# Substitutions in a nanobody against a MalT-like TPR protein

The target was a MalT-like TPR region domain-containing protein from unclassified Euryarchaeota.

Target sequence: MAYGLIGVSGDYAEKGMLREALDSAEKGLSLAEQLDEKLLISLSHNNMGVIMGKKSLWEKADECFNTSIRIASEIGGIERLANAHVDYAKMLKEKGDLREAKTQYRNALKGYMKIGNKMKIKEIMYDLAGIERKV

Starting nanobody, numbered sequentially along the chain: QVQLVETGGGLVQPGGSLKLSCAASGSNFRLYFMGWYRQAPGKQRELVATMLSDDFTLSEDSVKGRFTISRDNAKNTVYLQMNSLKPEDTAVYYCNALVRRGILLDYWGQGTQVTVSS

The predicted pose of the binder on its target:
Amino acid sequence: MAYGLIGVSGDYAEKGMLREALDSAEKGLSLAEQLDEKLLISLSHNNMGVIMGKKSLWEKADECFNTSIRIASEIGGIERLANAHVDYAKMLKEKGDLREAKTQYRNALKGYMKIGNKMKIKEIMYDLAGIERKV
Amino acid sequence: QVQLVETGGGLVQPGGSLKLSCAASGSNFRLYFMGWYRQAPGKQRELVATMLSDDFTLSEDSVKGRFTISRDNAKNTVYLQMNSLKPEDTAVYYCNALVRRGILLDYWGQGTQVTVSS
């Protein structure tokens, strides 16, 4: 149930249906907290951060991403942590904060190098190249 | 098309040094992400070092402090300076160029053998 709500939230956000996305993410977070499923709690905060960023609510987005990152770090969830850094970097790029976006991308690369996710390394290198060349 | 040619491999004793070179064809070398990978016998190819910008490189932990990637855009060449070589560094070393043309494209050299043996 909680995982399904969190997944649906992401789908709504991709479609620009931000009210529905947030409603699903909040319900998913509540269930994940009741179950003490820390990976899902981290993912829920990540998805809420993405939604807040699409709404240009930058301070709330920062809070959500930092919460997601903190939880992922505390539980040693290297992949969850790297994924959170990527999504935060993408939001920061949309905001125009290219310096901090680069920092978040670089942190994600360190994590994906540790777990050997070659496809993610290439994807992040591609995104980072766009930022480096524009600056 | 991007063509990559590696040179500088060889046999060296533990503790020794080698400098690999990779010459790239093409007019937009400055825009390529240049990197070095290696493949030891029976293992998958793995990233050794990559240069994402003039001020940012990424290296595998096992080579940090020993290997340095650099590039010369005027010569369309990327280098890998390898110091304090160990037997576990024995592998075929491949040059890689990542090029963004709407999608991300990989180009690979033929590889150069590095053997560290007493």

All structures and binding effects were computed rather than measured, and may be mistaken.

## 1. L52Q/R101S/D106S

The L52Q/R101S/D106S candidate was predicted to bind far more strongly than the starting nanobody, and became the working design. In CDR2, Leu52 had rested on target Met125, whereas the polar Gln52 hydrogen-bonded to target Arg106. In CDR3, Arg101 had lacked a steady partner, and Ser101 only grazed target Val135. Ser106 gave up the salt bridge from Asp106 to target Lys122 for a light touch on target Tyr126.

Elsewhere, binder Asn28 and Leu31 settled against target Val135, while binder Arg100 left target Tyr126. The new hydrogen bond may have helped, but the gain could not be assigned to one substitution.

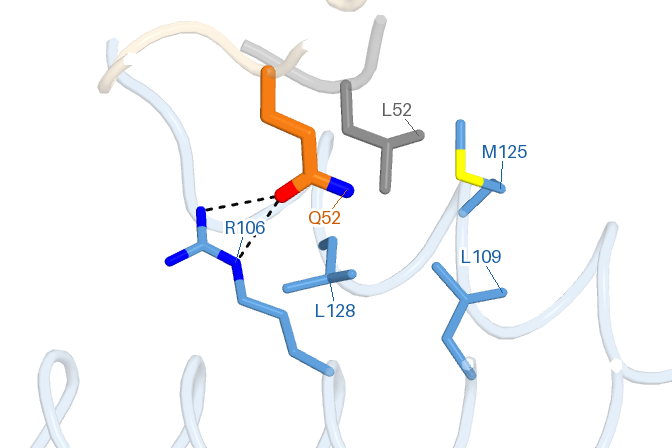
L52Q beside target Arg106 and Met125, with the old side chain gray, the new one orange and target residues blue. The close-ups each come from a single predicted structure, whose polar contacts are dashed; the text goes by what most predictions agree on, which may be fewer bonds.

## 2. L98G/V99I/S106T

L98G/V99I/S106T in CDR3 strongly disfavored predicted binding and was not kept. Binder Leu98 had packed against target Met125, Tyr126 and Ala129, while binder Val99 and Ser106 made only marginal contact. No reliable bound arrangement emerged, so the new contacts were unknown. Glycine has no side chain and plausibly left this nonpolar patch uncovered.

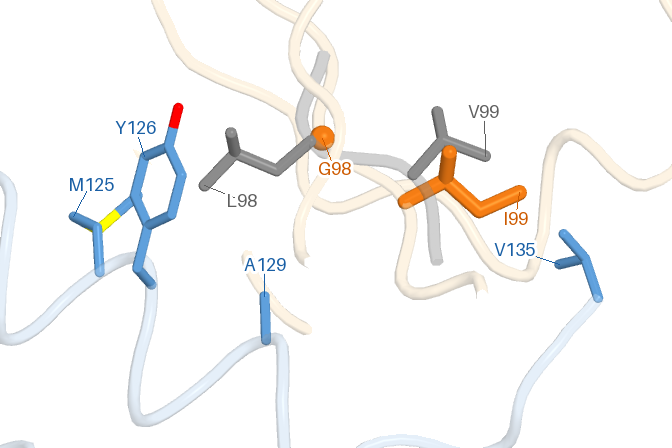
L98G/V99I overlaid on the earlier pose, near target Met125, Tyr126, Ala129 and Val135.

## 3. D54Y/F56L/S59T

With D54Y/F56L/S59T in CDR2, computed binding fell sharply, and the working design stood. Target Arg106 had been held by a salt bridge from binder Asp54 and by packing from binder Phe56. The candidate could not be placed with confidence, perhaps because both the negative charge and the aromatic ring that suit an arginine were gone. Binder Ser59 had only brushed target Met113.

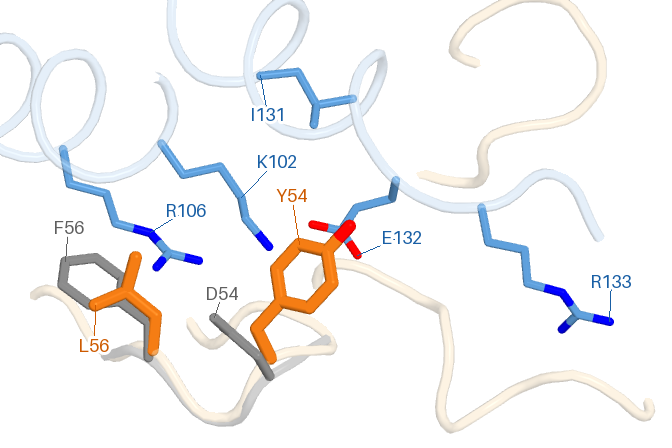
D54Y/F56L overlaid on the earlier pose, near target Lys102 and Arg106.

## 4. D54S/R100S/S106I

The D54S/R100S/S106I candidate was expected to bind far more weakly and was set aside. Serine could not reproduce the salt bridge from binder Asp54 to target Arg106. In CDR3, the long Arg100 had hydrogen-bonded to the backbone of target Gly130 and lain against target Lys134 despite their like charges, while Ser106 contributed little contact. Lost charge and reach may explain why no dependable complex was found.

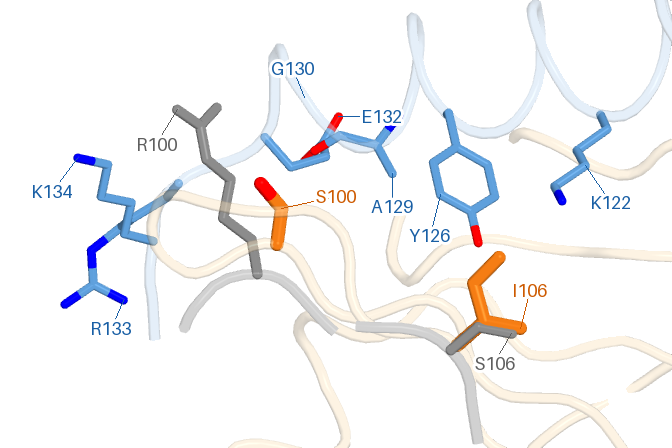
R100S/S106I overlaid on the earlier pose, near target Tyr126, Gly130 and Lys134.

## 5. F33N/L105S/S106D

F33N/L105S/S106D favored predicted binding and was carried forward. The restored Asp106 in CDR3 packed against target Tyr126 and hydrogen-bonded to it, where serine had scarcely reached. In CDR1, Phe33 had covered target Leu128, Ala129 and Glu132, and the smaller Asn33 kept only the last. Binder position 105 had no steady partner before or after. A carboxylate is a good hydrogen-bond acceptor, making Asp106 a plausible, though unisolated, contributor.

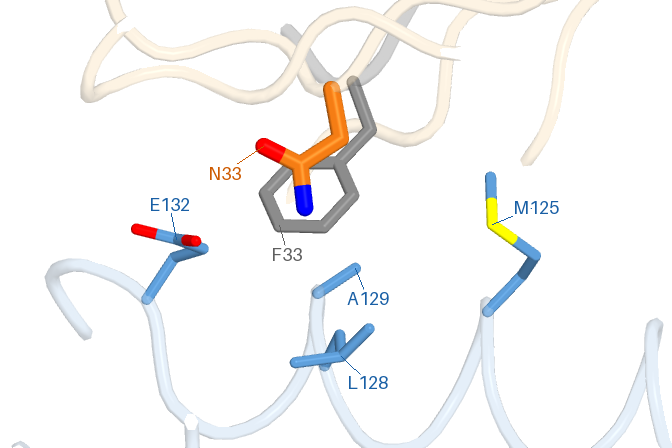
F33N beside target Met125, Leu128, Ala129 and Glu132.

## 6. Q52Y/F56G/S59W

When Q52Y/F56G/S59W was made in CDR2, modelled binding dropped steeply, and the candidate was discarded. It removed the Gln52 amide and the Phe56 ring, both partners of target Arg106, and put a bulky tryptophan where Ser59 had grazed target Met113. Its placement was uncertain, so lost contacts and crowding were only possible explanations.

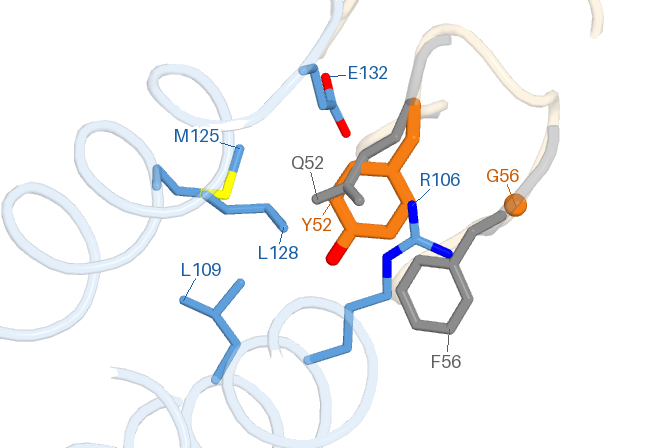
Q52Y/F56G beside target Arg106, Leu109 and Met125.

## 7. N33F/Q52E/S105L

The N33F/Q52E/S105L candidate was predicted to bind more weakly and was not adopted. Binder Glu52 turned the hydrogen bond with target Arg106 into a salt bridge, but also brought negative charge close to target Glu132. Binder Phe33 packed against target Leu128 and Ala129, and binder Leu105 remained unengaged. In CDR3, Leu98 lost target Ala129, and Arg100 lost its hydrogen bond to target Gly130. A neutral amide may suit a site between opposite charges better than an acid, although Q52E was not tested alone.

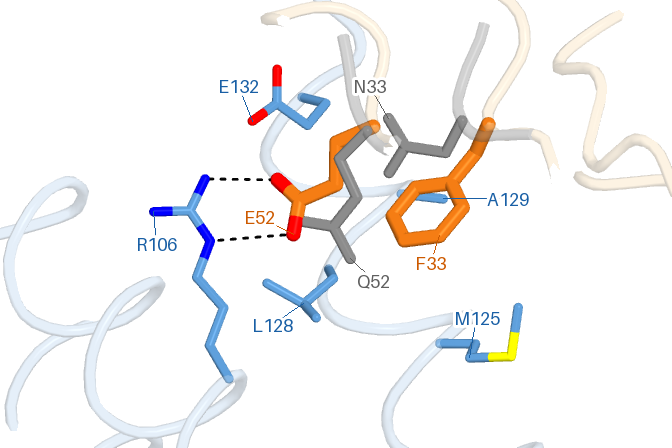
N33F/Q52E beside target Arg106, Leu128, Ala129 and Glu132.

## 8. N33R/Q52R/S53N

N33R/Q52R/S53N weighed heavily against computed binding and was dropped. Binder Asn33 had touched target Glu132, and binder Ser53 had hydrogen-bonded to it. Arginine at binder position 52 replaced a hydrogen-bond partner of target Arg106 with a like charge. Repulsion and added bulk were reasonable suspects, but there was no trustworthy complex in which to check them.

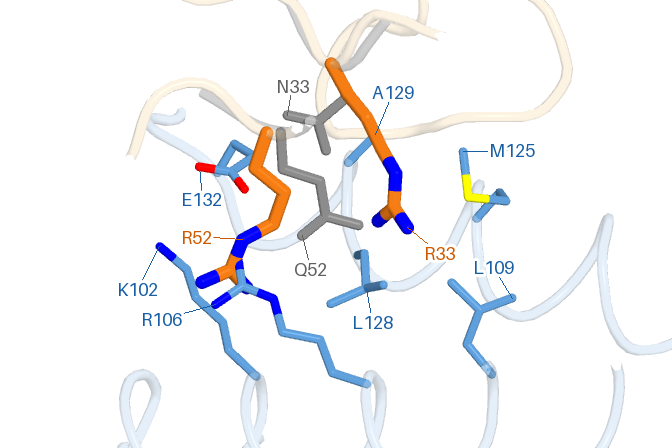
N33R/Q52R overlaid on the earlier pose, near target Arg106, Leu128 and Glu132.

## 9. N33F/D54G/L104D

With N33F/D54G/L104D, predicted binding went down greatly, leaving the working design unchanged. Binder Phe33 lay against target Met125 and Leu128, but in CDR2, Gly54 lost the salt bridge to target Arg106 and Ser53 lost its hydrogen bond to target Glu132. In CDR3, Leu104 had covered target Tyr126 and Ala129, whereas Asp104 reached only the tyrosine. The cost probably came from removing a paired charge, introducing one on a largely nonpolar surface, or both.

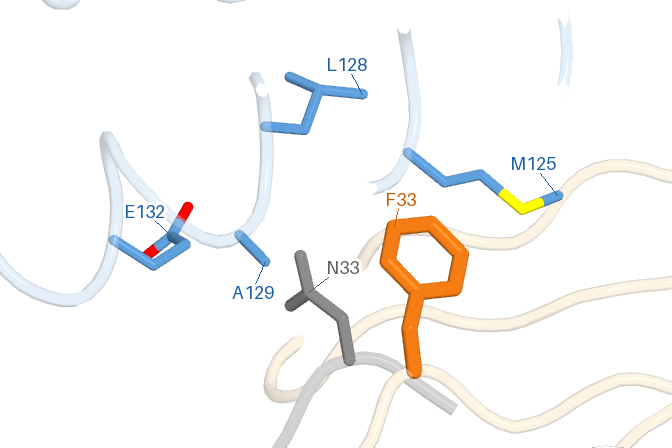
N33F beside target Met125, Leu128, Ala129 and Glu132.

## 10. L58G/L98Y/L104F

The L58G/L98Y/L104F candidate was expected to show much weaker binding and was not retained. In CDR2, Leu58 had packed against target Leu109, Lys110 and Met113. In CDR3, Leu98 and Leu104 had shared the surface around target Tyr126 and Ala129. No convincing binding mode remained, possibly because glycine stripped one hydrophobic patch while two larger rings crowded the other.

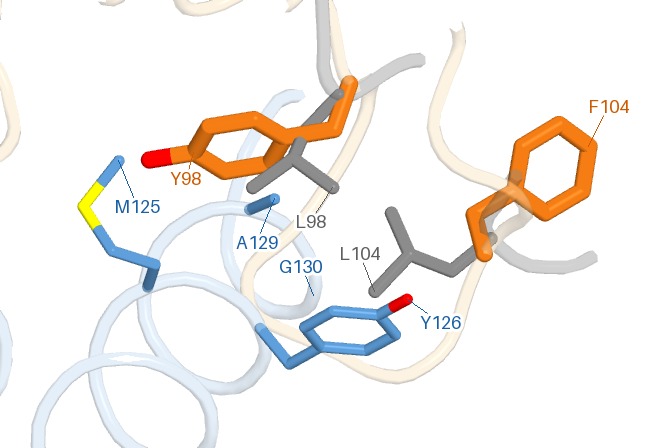
L98Y/L104F overlaid on the earlier pose, near target Met125, Tyr126 and Ala129.

## 11. L31Y/N33Y/L58D

L31Y/N33Y/L58D strongly disfavored modelled binding and was set aside. In CDR1, tyrosines replaced Leu31, which had skimmed target Arg133, and Asn33, which had touched target Glu132. The candidate's position was unresolved, but aspartate seemed a poor replacement for binder Leu58, since burying a charge against target Leu109 and Met113 would mean shedding its water.

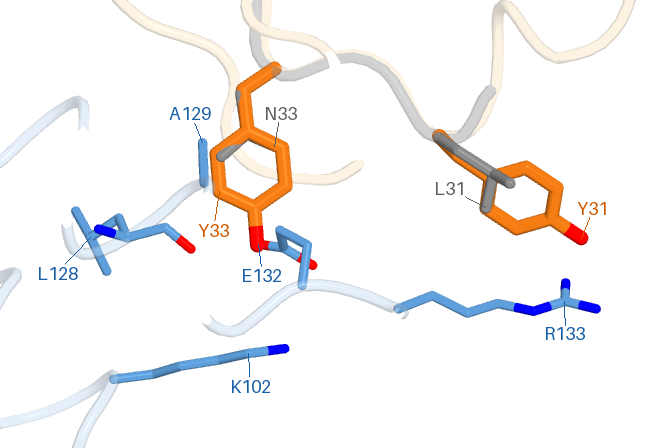
L31Y/N33Y overlaid on the earlier pose, near target Glu132 and Arg133.

## 12. L31I/D54E/L58R

After L31I/D54E/L58R, computed binding fell far below that of the working design, which was retained. No reliable complex was obtained. Binder Leu31 had made little contact, whereas Arg58 would have brought positive charge to the patch formed by target Leu109, Lys110 and Met113. Binder Glu54 kept its charge, but the extra length may have disturbed the pairing with target Arg106.

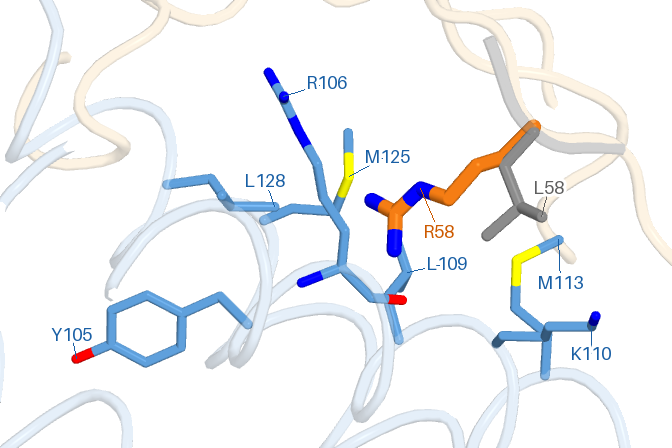
L58R overlaid on the earlier pose, near target Leu109, Lys110 and Met113.

## 13. L31I/N33F/D55G

The L31I/N33F/D55G candidate was predicted to bind more strongly and became the working design. Where binder Asn33 had touched target Glu132, Phe33 lay on the nonpolar target residues Met125 and Leu128. Neither Ile31 nor Gly55 of the binder held a steady contact. Binder Tyr32 gained packing against target Ala129 and Glu132, and framework Tyr37 hydrogen-bonded to target Lys122, although framework Gln44 and Leu47 lost some packing.

N33F had also appeared in candidates 7 and 9, so it did not guarantee a gain. Its companions here may have acted indirectly, through loop shape.

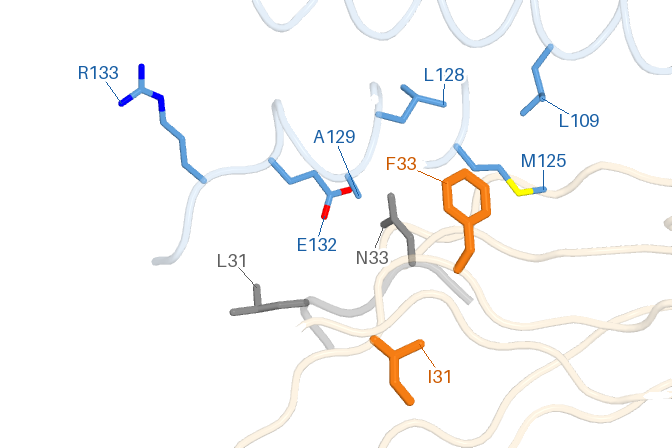
L31I/N33F beside target Met125, Leu128, Glu132 and Arg133.

## 14. F33V/D54E/S59Y

F33V/D54E/S59Y was highly unfavorable to predicted binding and was not kept. Binder Asp54 had by now bridged both Lys102 and Arg106 of the target, a geometry that glutamate might not match. Valine probably could not span target Met125 and Leu128 as binder Phe33 had, and binder Tyr59 added bulk near target Met113. Without a well-defined complex, these remained inferences.

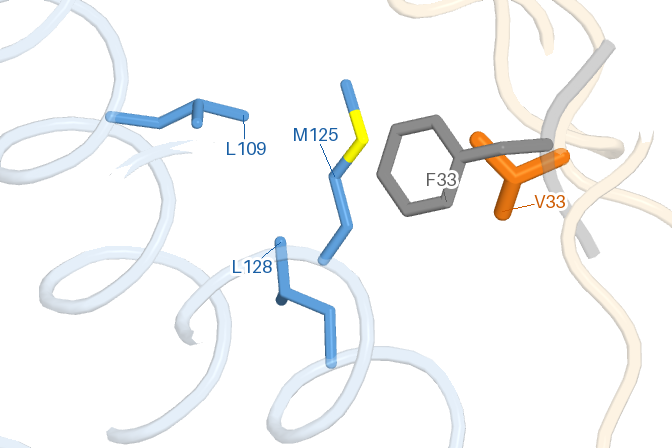
F33V overlaid on the earlier pose, near target Leu109, Met125 and Leu128.

## 15. R30K/F56I/L58F

With R30K/F56I/L58F, modelled binding declined sharply, and the working design stood. In CDR1, Arg30 had formed a salt bridge with target Glu132. In CDR2, Phe56 had lain against target Arg106 and Lys110, and Leu58 against target Leu109, Lys110 and Met113. Each substitution preserved charge or hydrophobicity, yet the candidate found no credible seat, suggesting that shape mattered at one or more of these positions.

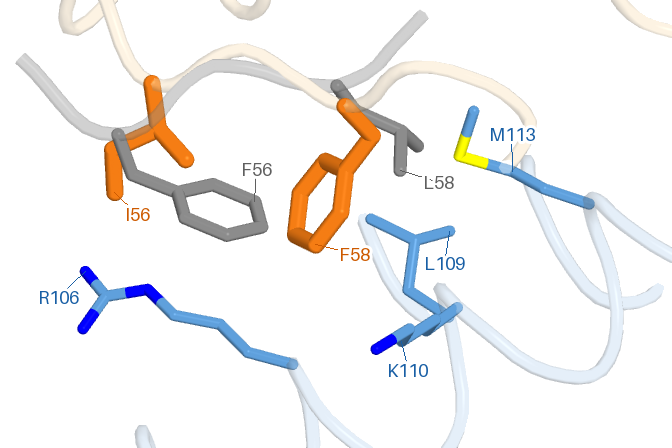
F56I/L58F beside target Arg106, Leu109, Lys110 and Met113.

## 16. S59T/L98Y/D106E

The S59T/L98Y/D106E candidate was expected to bind more weakly and was not adopted. Binder Thr59 still grazed target Met113, and binder Tyr98 still covered target Met125 and Tyr126. Binder Glu106 kept the salt bridge to target Lys122 but lacked the hydrogen bonds that aspartate had made to target Tyr126. The nanobody shifted, gaining packing through Phe33 and Leu47 but losing the contacts that its Tyr32 and Tyr37 had acquired. The larger side chains may have displaced it.

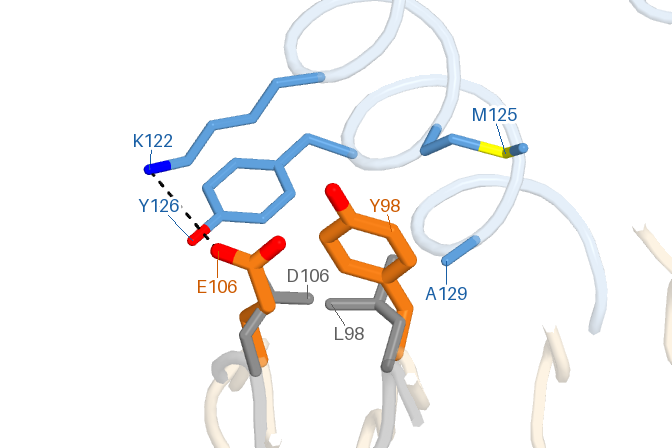
L98Y/D106E beside target Lys122, Met125 and Tyr126.

## 17. F33M/F56Q/L104M

F33M/F56Q/L104M strongly disfavored computed binding and was discarded. Both methionines kept their predecessors' partners, and binder Met33 added target Ala129. Binder Gln56 stayed on target Arg106 but lost target Lys110. Binder Tyr32 and Tyr37 again lost their contacts, while binder Leu47 and Gln52 gained packing. Flexible chains may have supported the interface less well than rings, but the contacts did not fully explain so large a decline.

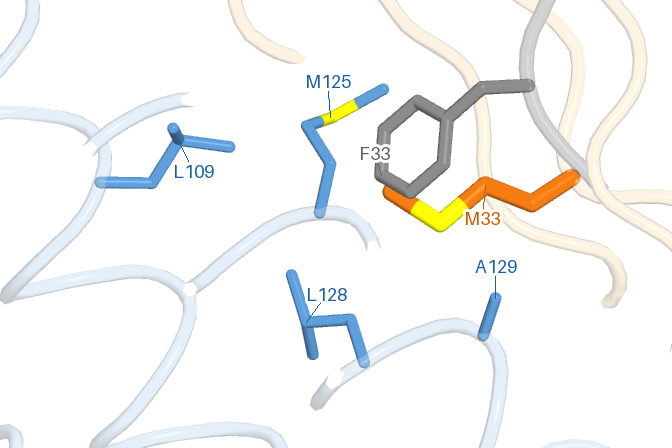
F33M beside target Met125, Leu128 and Ala129.

## The final design and what the target favored

Candidate 13 was the best overall, with predicted binding far stronger than that of the starting nanobody. Because Phe33 and Asp106 had been restored, its net substitutions were L31I/L52Q/D55G/R101S/L105S.

Final sequence: QVQLVETGGGLVQPGGSLKLSCAASGSNFRIYFMGWYRQAPGKQRELVATMQSDGFTLSEDSVKGRFTISRDNAKNTVYLQMNSLKPEDTAVYYCNALVRSGILSDYWGQGTQVTVSS

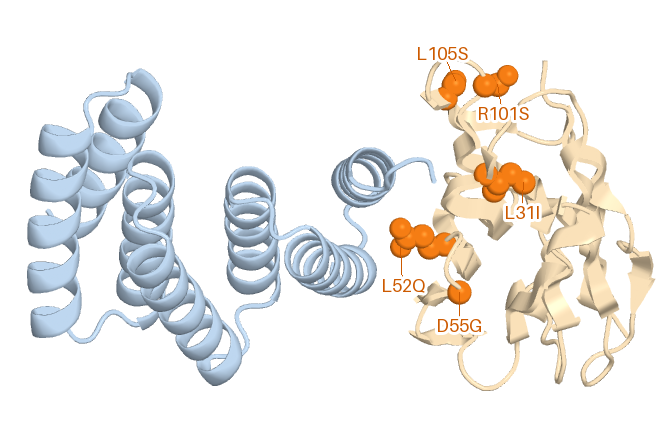
The final complex, with the target pale blue, the binder pale orange and side chains differing from the start as orange spheres.

The predictions favored nonpolar side chains over two helical patches. Binder Phe33, Leu98 and Leu104 covered target Met125, Tyr126, Leu128 and Ala129, while binder Leu58 and framework Leu47 met the patch around target Met113.

Around these, they favored closely fitted polar partners. Target Arg106 was met by a neutral amide at binder position 52 and a short acid at 54, supported by an aromatic ring at 56. Target Glu132 paired with binder Arg30 and Ser53. Aspartate at binder position 106 engaged both Lys122 and Tyr126 of the target, with binder Tyr37 and Asn96 also holding the lysine.

The predictions disfavored candidates that placed charge at binder positions 52, 58 or 104, cut a packing residue down to glycine, enlarged Leu98, or replaced Asp54 or Phe56, even conservatively. Since substitutions always came in groups, these preferences were inferred from combinations rather than established one position at a time.